User: The target is a bacterial immunity protein containing an Imm33 domain, or possibly one domain of that protein.

Target sequence: MEKKFKLNPEELRPVAVGFGACLASDRITVEGSPVGFMYREEPDNEADSGWRFLSGDETDAYLNDAANFEIYDVNTIANYDPSITPQLEAPPGSEFEKPPGSERFVPVRD

Starting minibinder, 83 residues: RRRIEKTPEFLIELLLNLIARALRAEGYTNVKRVLTDDEAVYRDENDDGRILIQIPRKDISPEALTELIKSEFGPDGFKKANQ

Folding the sequences together gives this model.
Amino acid sequence: MEKKFKLNPEELRPVAVGFGACLASDRITVEGSPVGFMYREEPDNEADSGWRFLSGDETDAYLNDAANFEIYDVNTIANYDPSITPQLEAPPGSEFEKPPGSERFVPVRD
Amino acid sequence: RRRIEKTPEFLIELLLNLIARALRAEGYTNVKRVLTDDEAVYRDENDDGRILIQIPRKDISPEALTELIKSEFGPDGFKKANQ
């Protein structure tokens, strides 16, 4: 099924260029939700930034279904939600979330 | 905090979907994918089911996804954004 993305390629601007590829939930790019949870894994390859972006309300079933995700340039997700940008230099293993009602990310504490 | 579950099956499905998106980016708007034990085949249903891509099953792997991503990453970033 063809997805209807909220932003067209022509609308994308250089917000956070040069970080590489990432995974992001359709919640963000199709449904228009802000990024609510972002975490950095070890890159899978030299093109992969390691970043994974979620709205934060995805169920386990949603997370297991590849149809709900696409590979993007990190810059694309930064166009959808520029608030991710200050965290992008954080090393693999880093996790950030937006507290309820906040537009700012904070590190996740266990 | 729950994360994406990147099983081999997840990665293979992501590969197959990325191929379909690449075809859509080339202007193929009605593609049927069939995966069997022997192969994946993408057919153009607007052109009497003409084969667009045929991939032997042995070449459908998480490593193939890695290679496809690397081929799509260029000087101007990842080209598949918002296709």

What is the site like?

Advisor: The target's strands present hydrophobic L23, F37, Y39, F69 and I71, among acidic residues such as E41, D44, D60, E70 and E95. Every structure and binding outcome here is a computed prediction, with nothing measured.

User: Each design builds on the best so far, the baseline. Binder R2 touches target L63 and forms a salt bridge with D60. Is binding better after R to Y at position 2?

Advisor: Not better; predicted binding is about unchanged, so the baseline stays. Tyrosine lies against target F37 instead, perhaps offsetting the lost bridge.

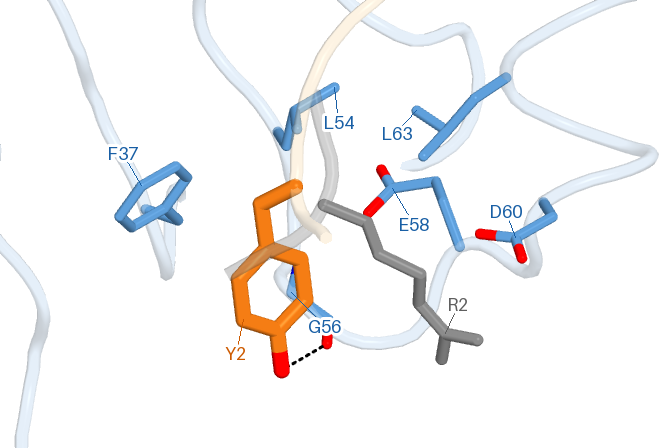
R to Y at position 2 near target F37, D60 and L63, with the old side chain gray, the new one orange and target residues blue. Only one of the repeated predictions is pictured each time, with dashes for its possible hydrogen bonds; some don't hold up in repeat predictions, and the text doesn't count them.

User: Binder I4 contacts target L23, L54 and F69, and its backbone hydrogen-bonds to Y39. Does I to V at position 4 make a stronger partner?

Advisor: Yes, a far stronger one in the prediction, and it becomes the baseline. Valine keeps all but the L54 contact, while binder N17 gains hydrogen bonds to the backbone of target A66 and F69. The smaller side chain may let this particular design settle differently.

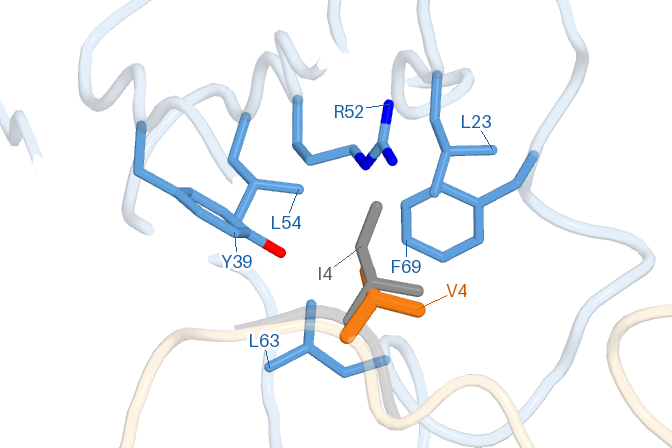
I to V at position 4, beside target L23, Y39, L54 and F69.

User: Binder F10 rests on target N64, A66 and F69, while A81 has no lasting contact. With F to I at position 10 and A to Y at position 81, is the binder less sticky?

Advisor: Yes, it is predicted to be far less sticky. Isoleucine misses target F69, tyrosine finds no partner, and the binder shifts, losing its N17 hydrogen bonds. Lost aromatic packing is a plausible cause, though either replacement could contribute.

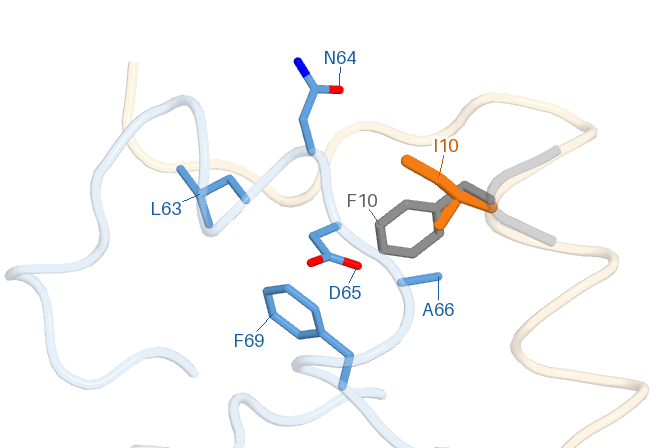
F to I at position 10, beside target N64, A66 and F69.

User: Binder L18 only grazes target E70 and I71, and K79 holds nothing steadily. Is binding better after L to H at position 18 and K to T at position 79?

Advisor: Better, yes, as modelled, and both carry forward into the baseline. Histidine sits against target I71, and threonine against A21 and D73. Binder L14 also gains contact with target E70 and I71. A closer fit probably helps, but the credit belongs to the pair.

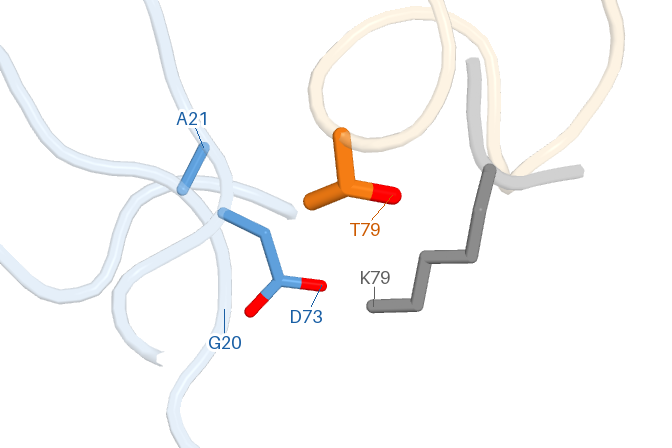
K to T at position 79 near target A21 and D73, with the old binder laid onto the new pose.

User: Binder V4 touches target L23 and F69. Does going back, V to I at position 4, give a stronger partner?

Advisor: No, an equivalent one by prediction, so valine stays. Isoleucine adds target R52 and L54 to no benefit. Valine's earlier advantage apparently depends on the surrounding sequence.

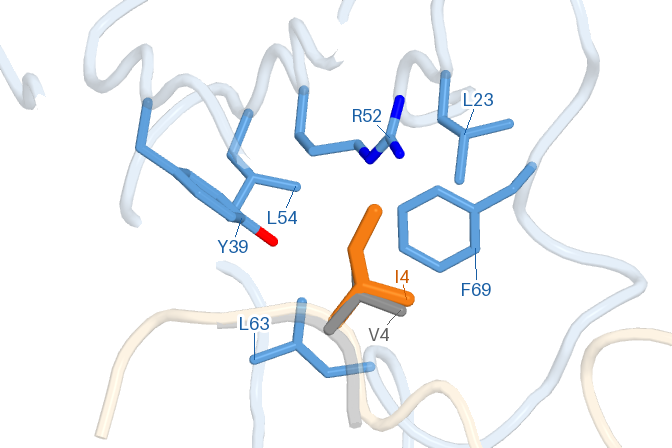
V to I at position 4, among target L23, R52, L54 and F69.

User: Binder K70 has no stable partner in the baseline. With K to T at position 70 plus V to I at position 4, by target L23 and F69, is the design less sticky?

Advisor: No, about equally sticky in the model. Isoleucine again reaches target R52 and L54, and threonine stays unengaged, which may be why it adds nothing.

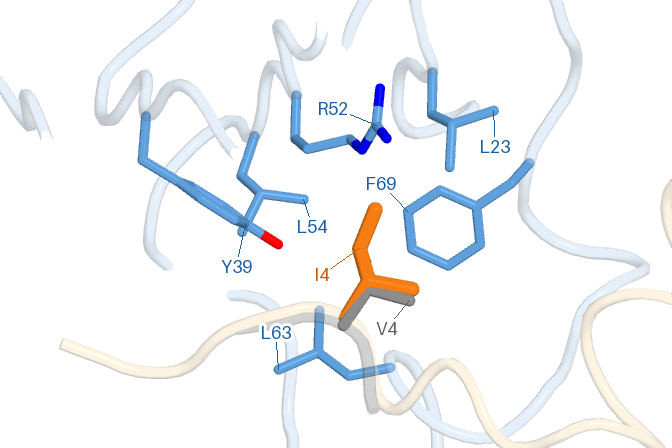
V to I at position 4, near target L23, Y39, R52 and L54.

User: Binder L14 nestles against target L23, F69, E70 and I71. Is binding better after L to R at position 14?

Advisor: No, predicted binding is worse. Arginine gains a salt bridge to target E70 and hydrogen bonds to the backbone of A66 and F69, but leaves L23 and approaches the target's positive K3. The polar gains seem not to repay putting a charge on a hydrophobic patch.

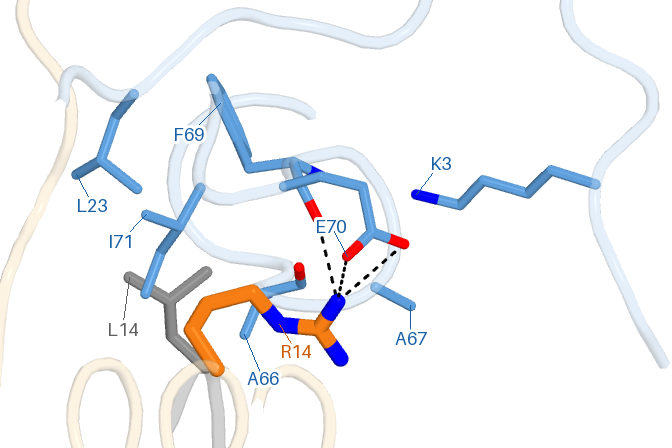
L to R at position 14, among target K3, L23, F69 and E70.

User: Does K to T at position 70 alone, replacing that unengaged lysine, make a stronger partner?

Advisor: No, the prediction is for an equivalent one. Threonine also makes no lasting contact, suggesting that this position contributes little.

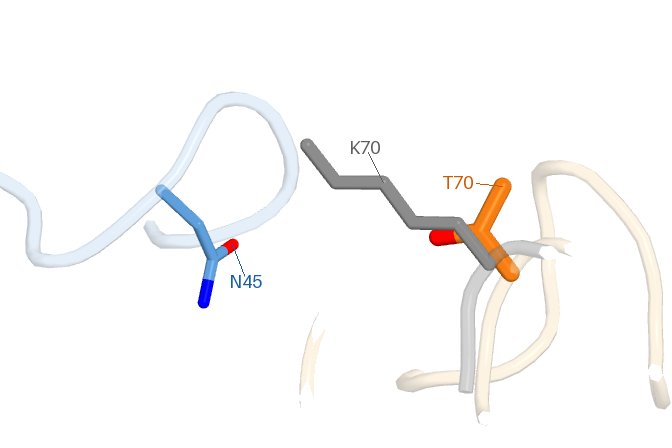
K to T at position 70, near target N45.

User: Binder R3 lies on target Y39 and pairs with E95, while binder F78 touches target A47 and I71. With R to I at position 3 and F to E at position 78, is the binder less sticky?

Advisor: Yes, far less sticky, as computed. Isoleucine keeps target Y39 but loses the salt bridge, glutamate holds nothing, and the pose moves. Losing both a charge pair and an aromatic contact, while growing more negative beside an acidic target, probably explains it. Each replacement's share is unknown.

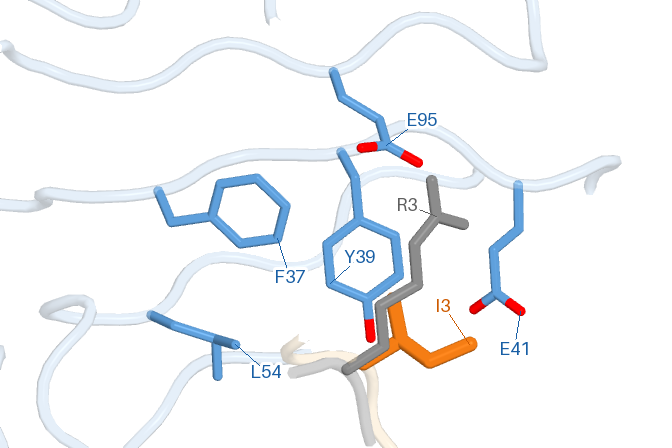
R to I at position 3, beside target Y39 and E95.

User: Binder R21 bridges to target E70 and touches F5, close to the positive K3. Is binding better after R to K at position 21?

Advisor: Not better; it is expected to be much the same. Lysine leaves target F5 and K3, keeps the E70 bridge and hydrogen-bonds to the I71 backbone. Either positive side chain seems to serve.

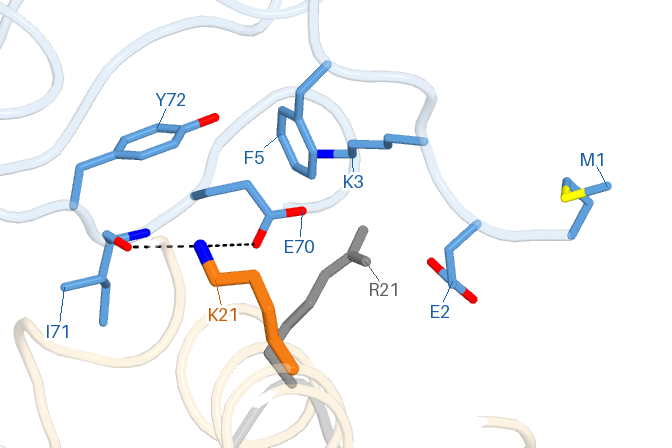
R to K at position 21, near target K3, F5, E70 and I71.

User: Binder K6 forms salt bridges with target E41 and D44, near R52, and binder L14 covers the patch around target F69. Do K to Q at position 6 and L to E at position 14 give a stronger partner?

Advisor: No, a weaker one is predicted. Glutamine trades both bridges for a hydrogen bond to target R52. Glutamate retains most of the packing but brings negative charge close to target E70. Either change could account for the loss.

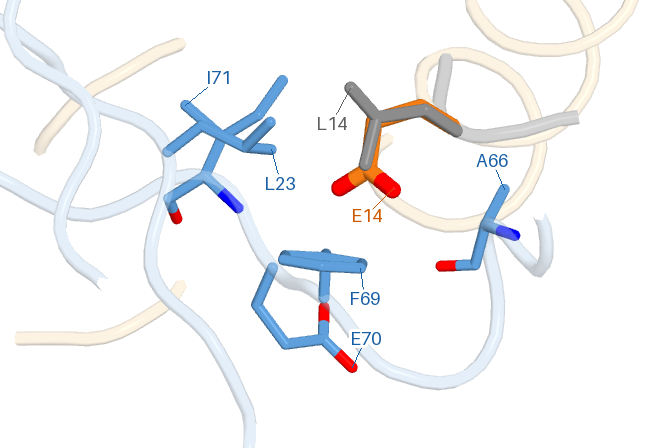
L to E at position 14, beside target L23, F69, E70 and I71.

User: Binder Q83 leans on target P9, L12 and T76. With Q to K at position 83, is the design less sticky?

Advisor: No, its modelled stickiness is similar. Lysine merely brushes target L12 and T76, so snug packing at this end of the binder looks dispensable.

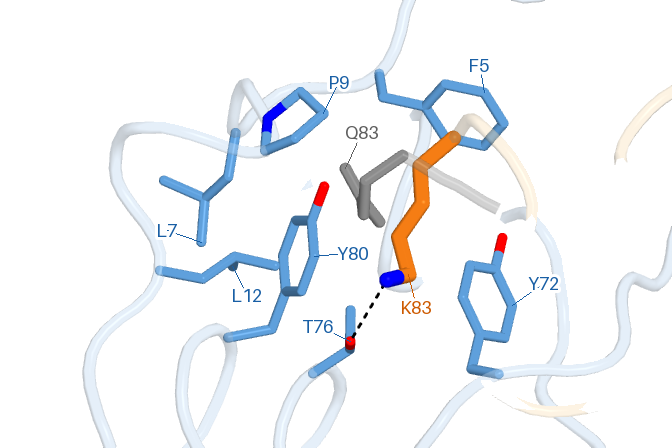
Q to K at position 83, near target P9, L12 and T76.

User: Binder R43 has no regular contact, while T79 meets target A21 and D73. Is binding better after R to Y at position 43 and T to A at position 79?

Advisor: No, it is computed to be worse. Alanine keeps target D73 but loses A21, and tyrosine does not engage the target. The shorter side chain may leave a gap, although an effect of tyrosine on the binder's own strand cannot be excluded.

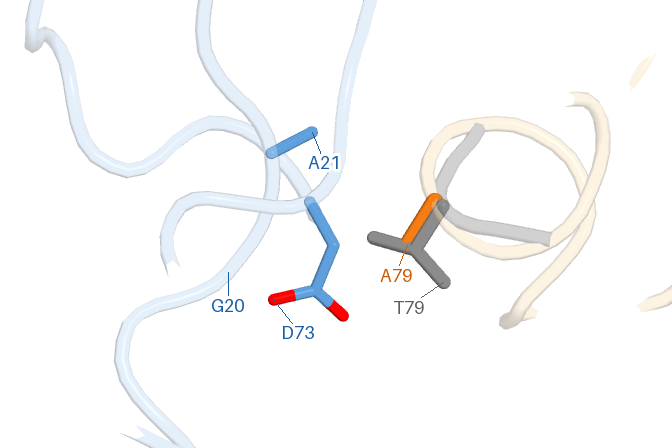
T to A at position 79, beside target G20, A21 and D73.

User: Binder K6 pairs with target E41 and D44, and binder T66 touches target N45. Do K to Y at position 6 and T to F at position 66 make a stronger partner?

Advisor: No, a weaker one in the model. Tyrosine lies against target R52, and phenylalanine against N45 and E46. The added packing may fail to replace two salt bridges, though the replacements' effects are not separated.

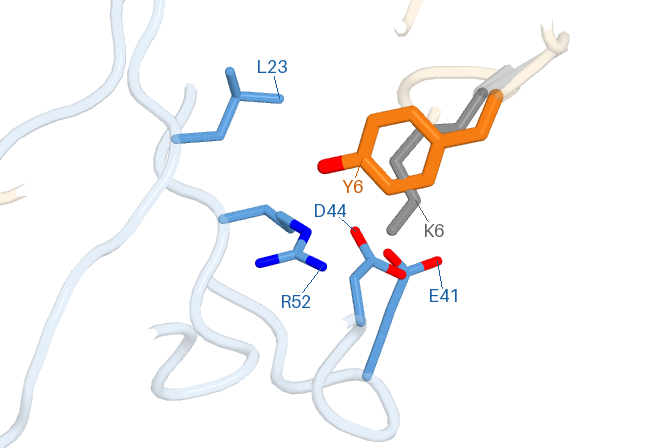
K to Y at position 6, near target E41, D44 and R52.

User: Binder V4 sits on target L23 and F69, and binder F78 on target A47 and I71. With V to S at position 4 and F to W at position 78, is the binder less sticky?

Advisor: No, it is predicted to be about as sticky. Serine exchanges valine's contacts for a hydrogen bond to the backbone of target L63. Tryptophan keeps both of phenylalanine's partners and adds target N45. Both may be tolerated, or a gain may mask a loss.

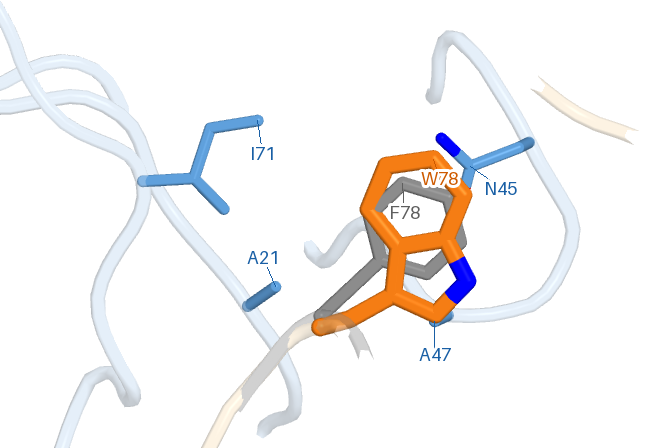
F to W at position 78, beside target N45, A47 and I71.

User: Binder R2 bridges to target D60, with binder V4 still on target L23 and F69. Is binding better after R to K at position 2 and V to I at position 4?

Advisor: Not better; computed binding is essentially unchanged. Lysine preserves the bridge and adds packing with target D60 and L63, while isoleucine adds R52 and L54. Extra contact here again seems to buy little.

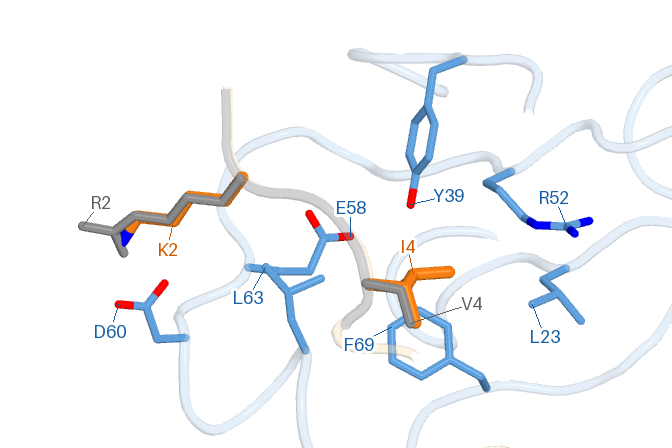
V to I at position 4 and R to K at position 2, near target L23, R52, D60 and L63.

User: Binder K6 holds target E41 and D44, and binder F10 spans target N64, D65, A66 and F69. Do K to N at position 6 and F to I at position 10 give a stronger partner?

Advisor: No, the prediction is a weaker one. Asparagine scarcely reaches target E41, and isoleucine retains only N64. Both shorter side chains give up interactions, so either or both may be responsible.

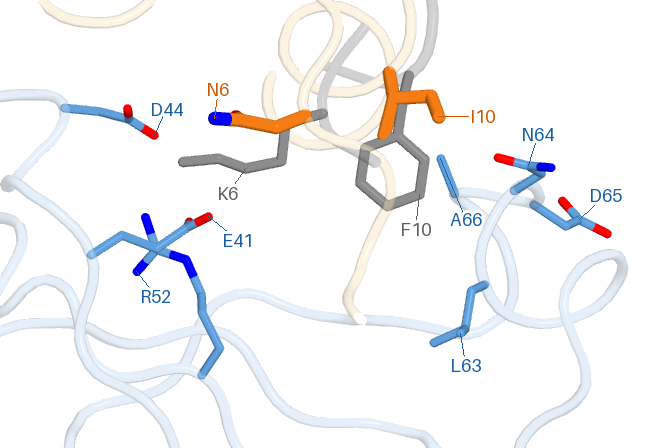
F to I at position 10 and K to N at position 6, near target E41, D44, N64 and A66.

User: Binder R2 pairs with target D60, while binder N17 skims target A66 and A67. With R to T at position 2 and N to Q at position 17, is the design less sticky?

Advisor: No, about equally sticky, as modelled. Threonine drops the bridge and touches target L63, while the longer glutamine hydrogen-bonds to the target backbone at A66, A67 and F69. These changes may cancel, or each may matter little.

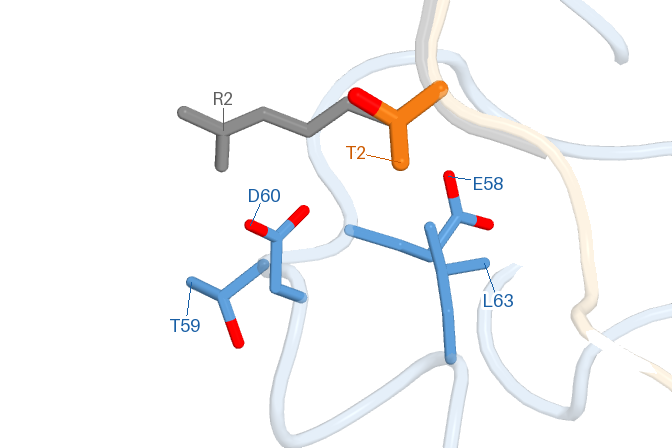
R to T at position 2, beside target D60 and L63.

User: Binder E13 touches target A66, and binder L15 hardly reaches target I71. Is binding better after E to I at position 13 and L to Y at position 15?

Advisor: Not better; the prediction stays about level. Isoleucine keeps target A66, and tyrosine settles against I71. The contacts do not explain why that closer fit brings no gain.

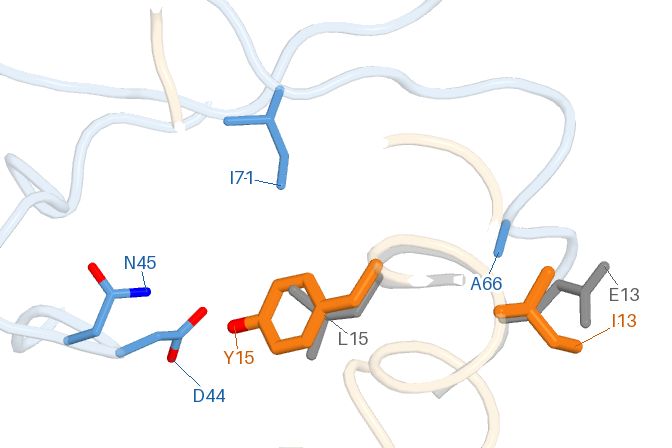
L to Y at position 15 and E to I at position 13, near target A66 and I71.

User: Which design is best overall?

Advisor: The one combining I to V at position 4, L to H at position 18 and K to T at position 79. It is predicted to bind far better than the start, with a confidently modelled interface.

Its sequence: RRRVEKTPEFLIELLLNHIARALRAEGYTNVKRVLTDDEAVYRDENDDGRILIQIPRKDISPEALTELIKSEFGPDGFTKANQ

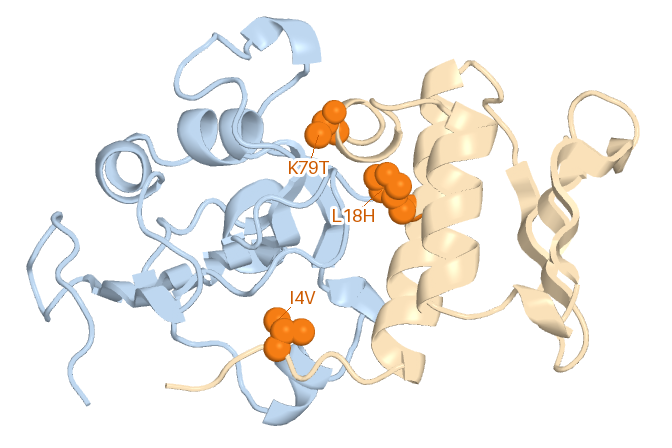
The whole final complex, with the target pale blue, the binder pale orange and side chains that differ from the start as orange spheres.

User: What does this target want from a binder?

Advisor: The predictions favor hydrophobic cover over target L23, F69 and I71, flanked by positive charges that meet its acids. In the binder, that means leucine at 14, aromatic rings at 10 and 78, lysine at 6 for target E41 and D44, arginine at 3 for target E95, and arginine or lysine at 21 for target E70. They also favor histidine at 18 together with threonine at 79. Valine at 4 helps greatly at first, though isoleucine matches it once that pair is present. Binder positions 2, 70 and 83 tolerate the replacements tried.

The predictions argue against a charge at 14, an acid at 78, removing the positive charge at 3 or 6, and shrinking the side chain at 10 or 79. Of these warnings, only arginine at 14 is tested alone; the rest are inferred from paired replacements.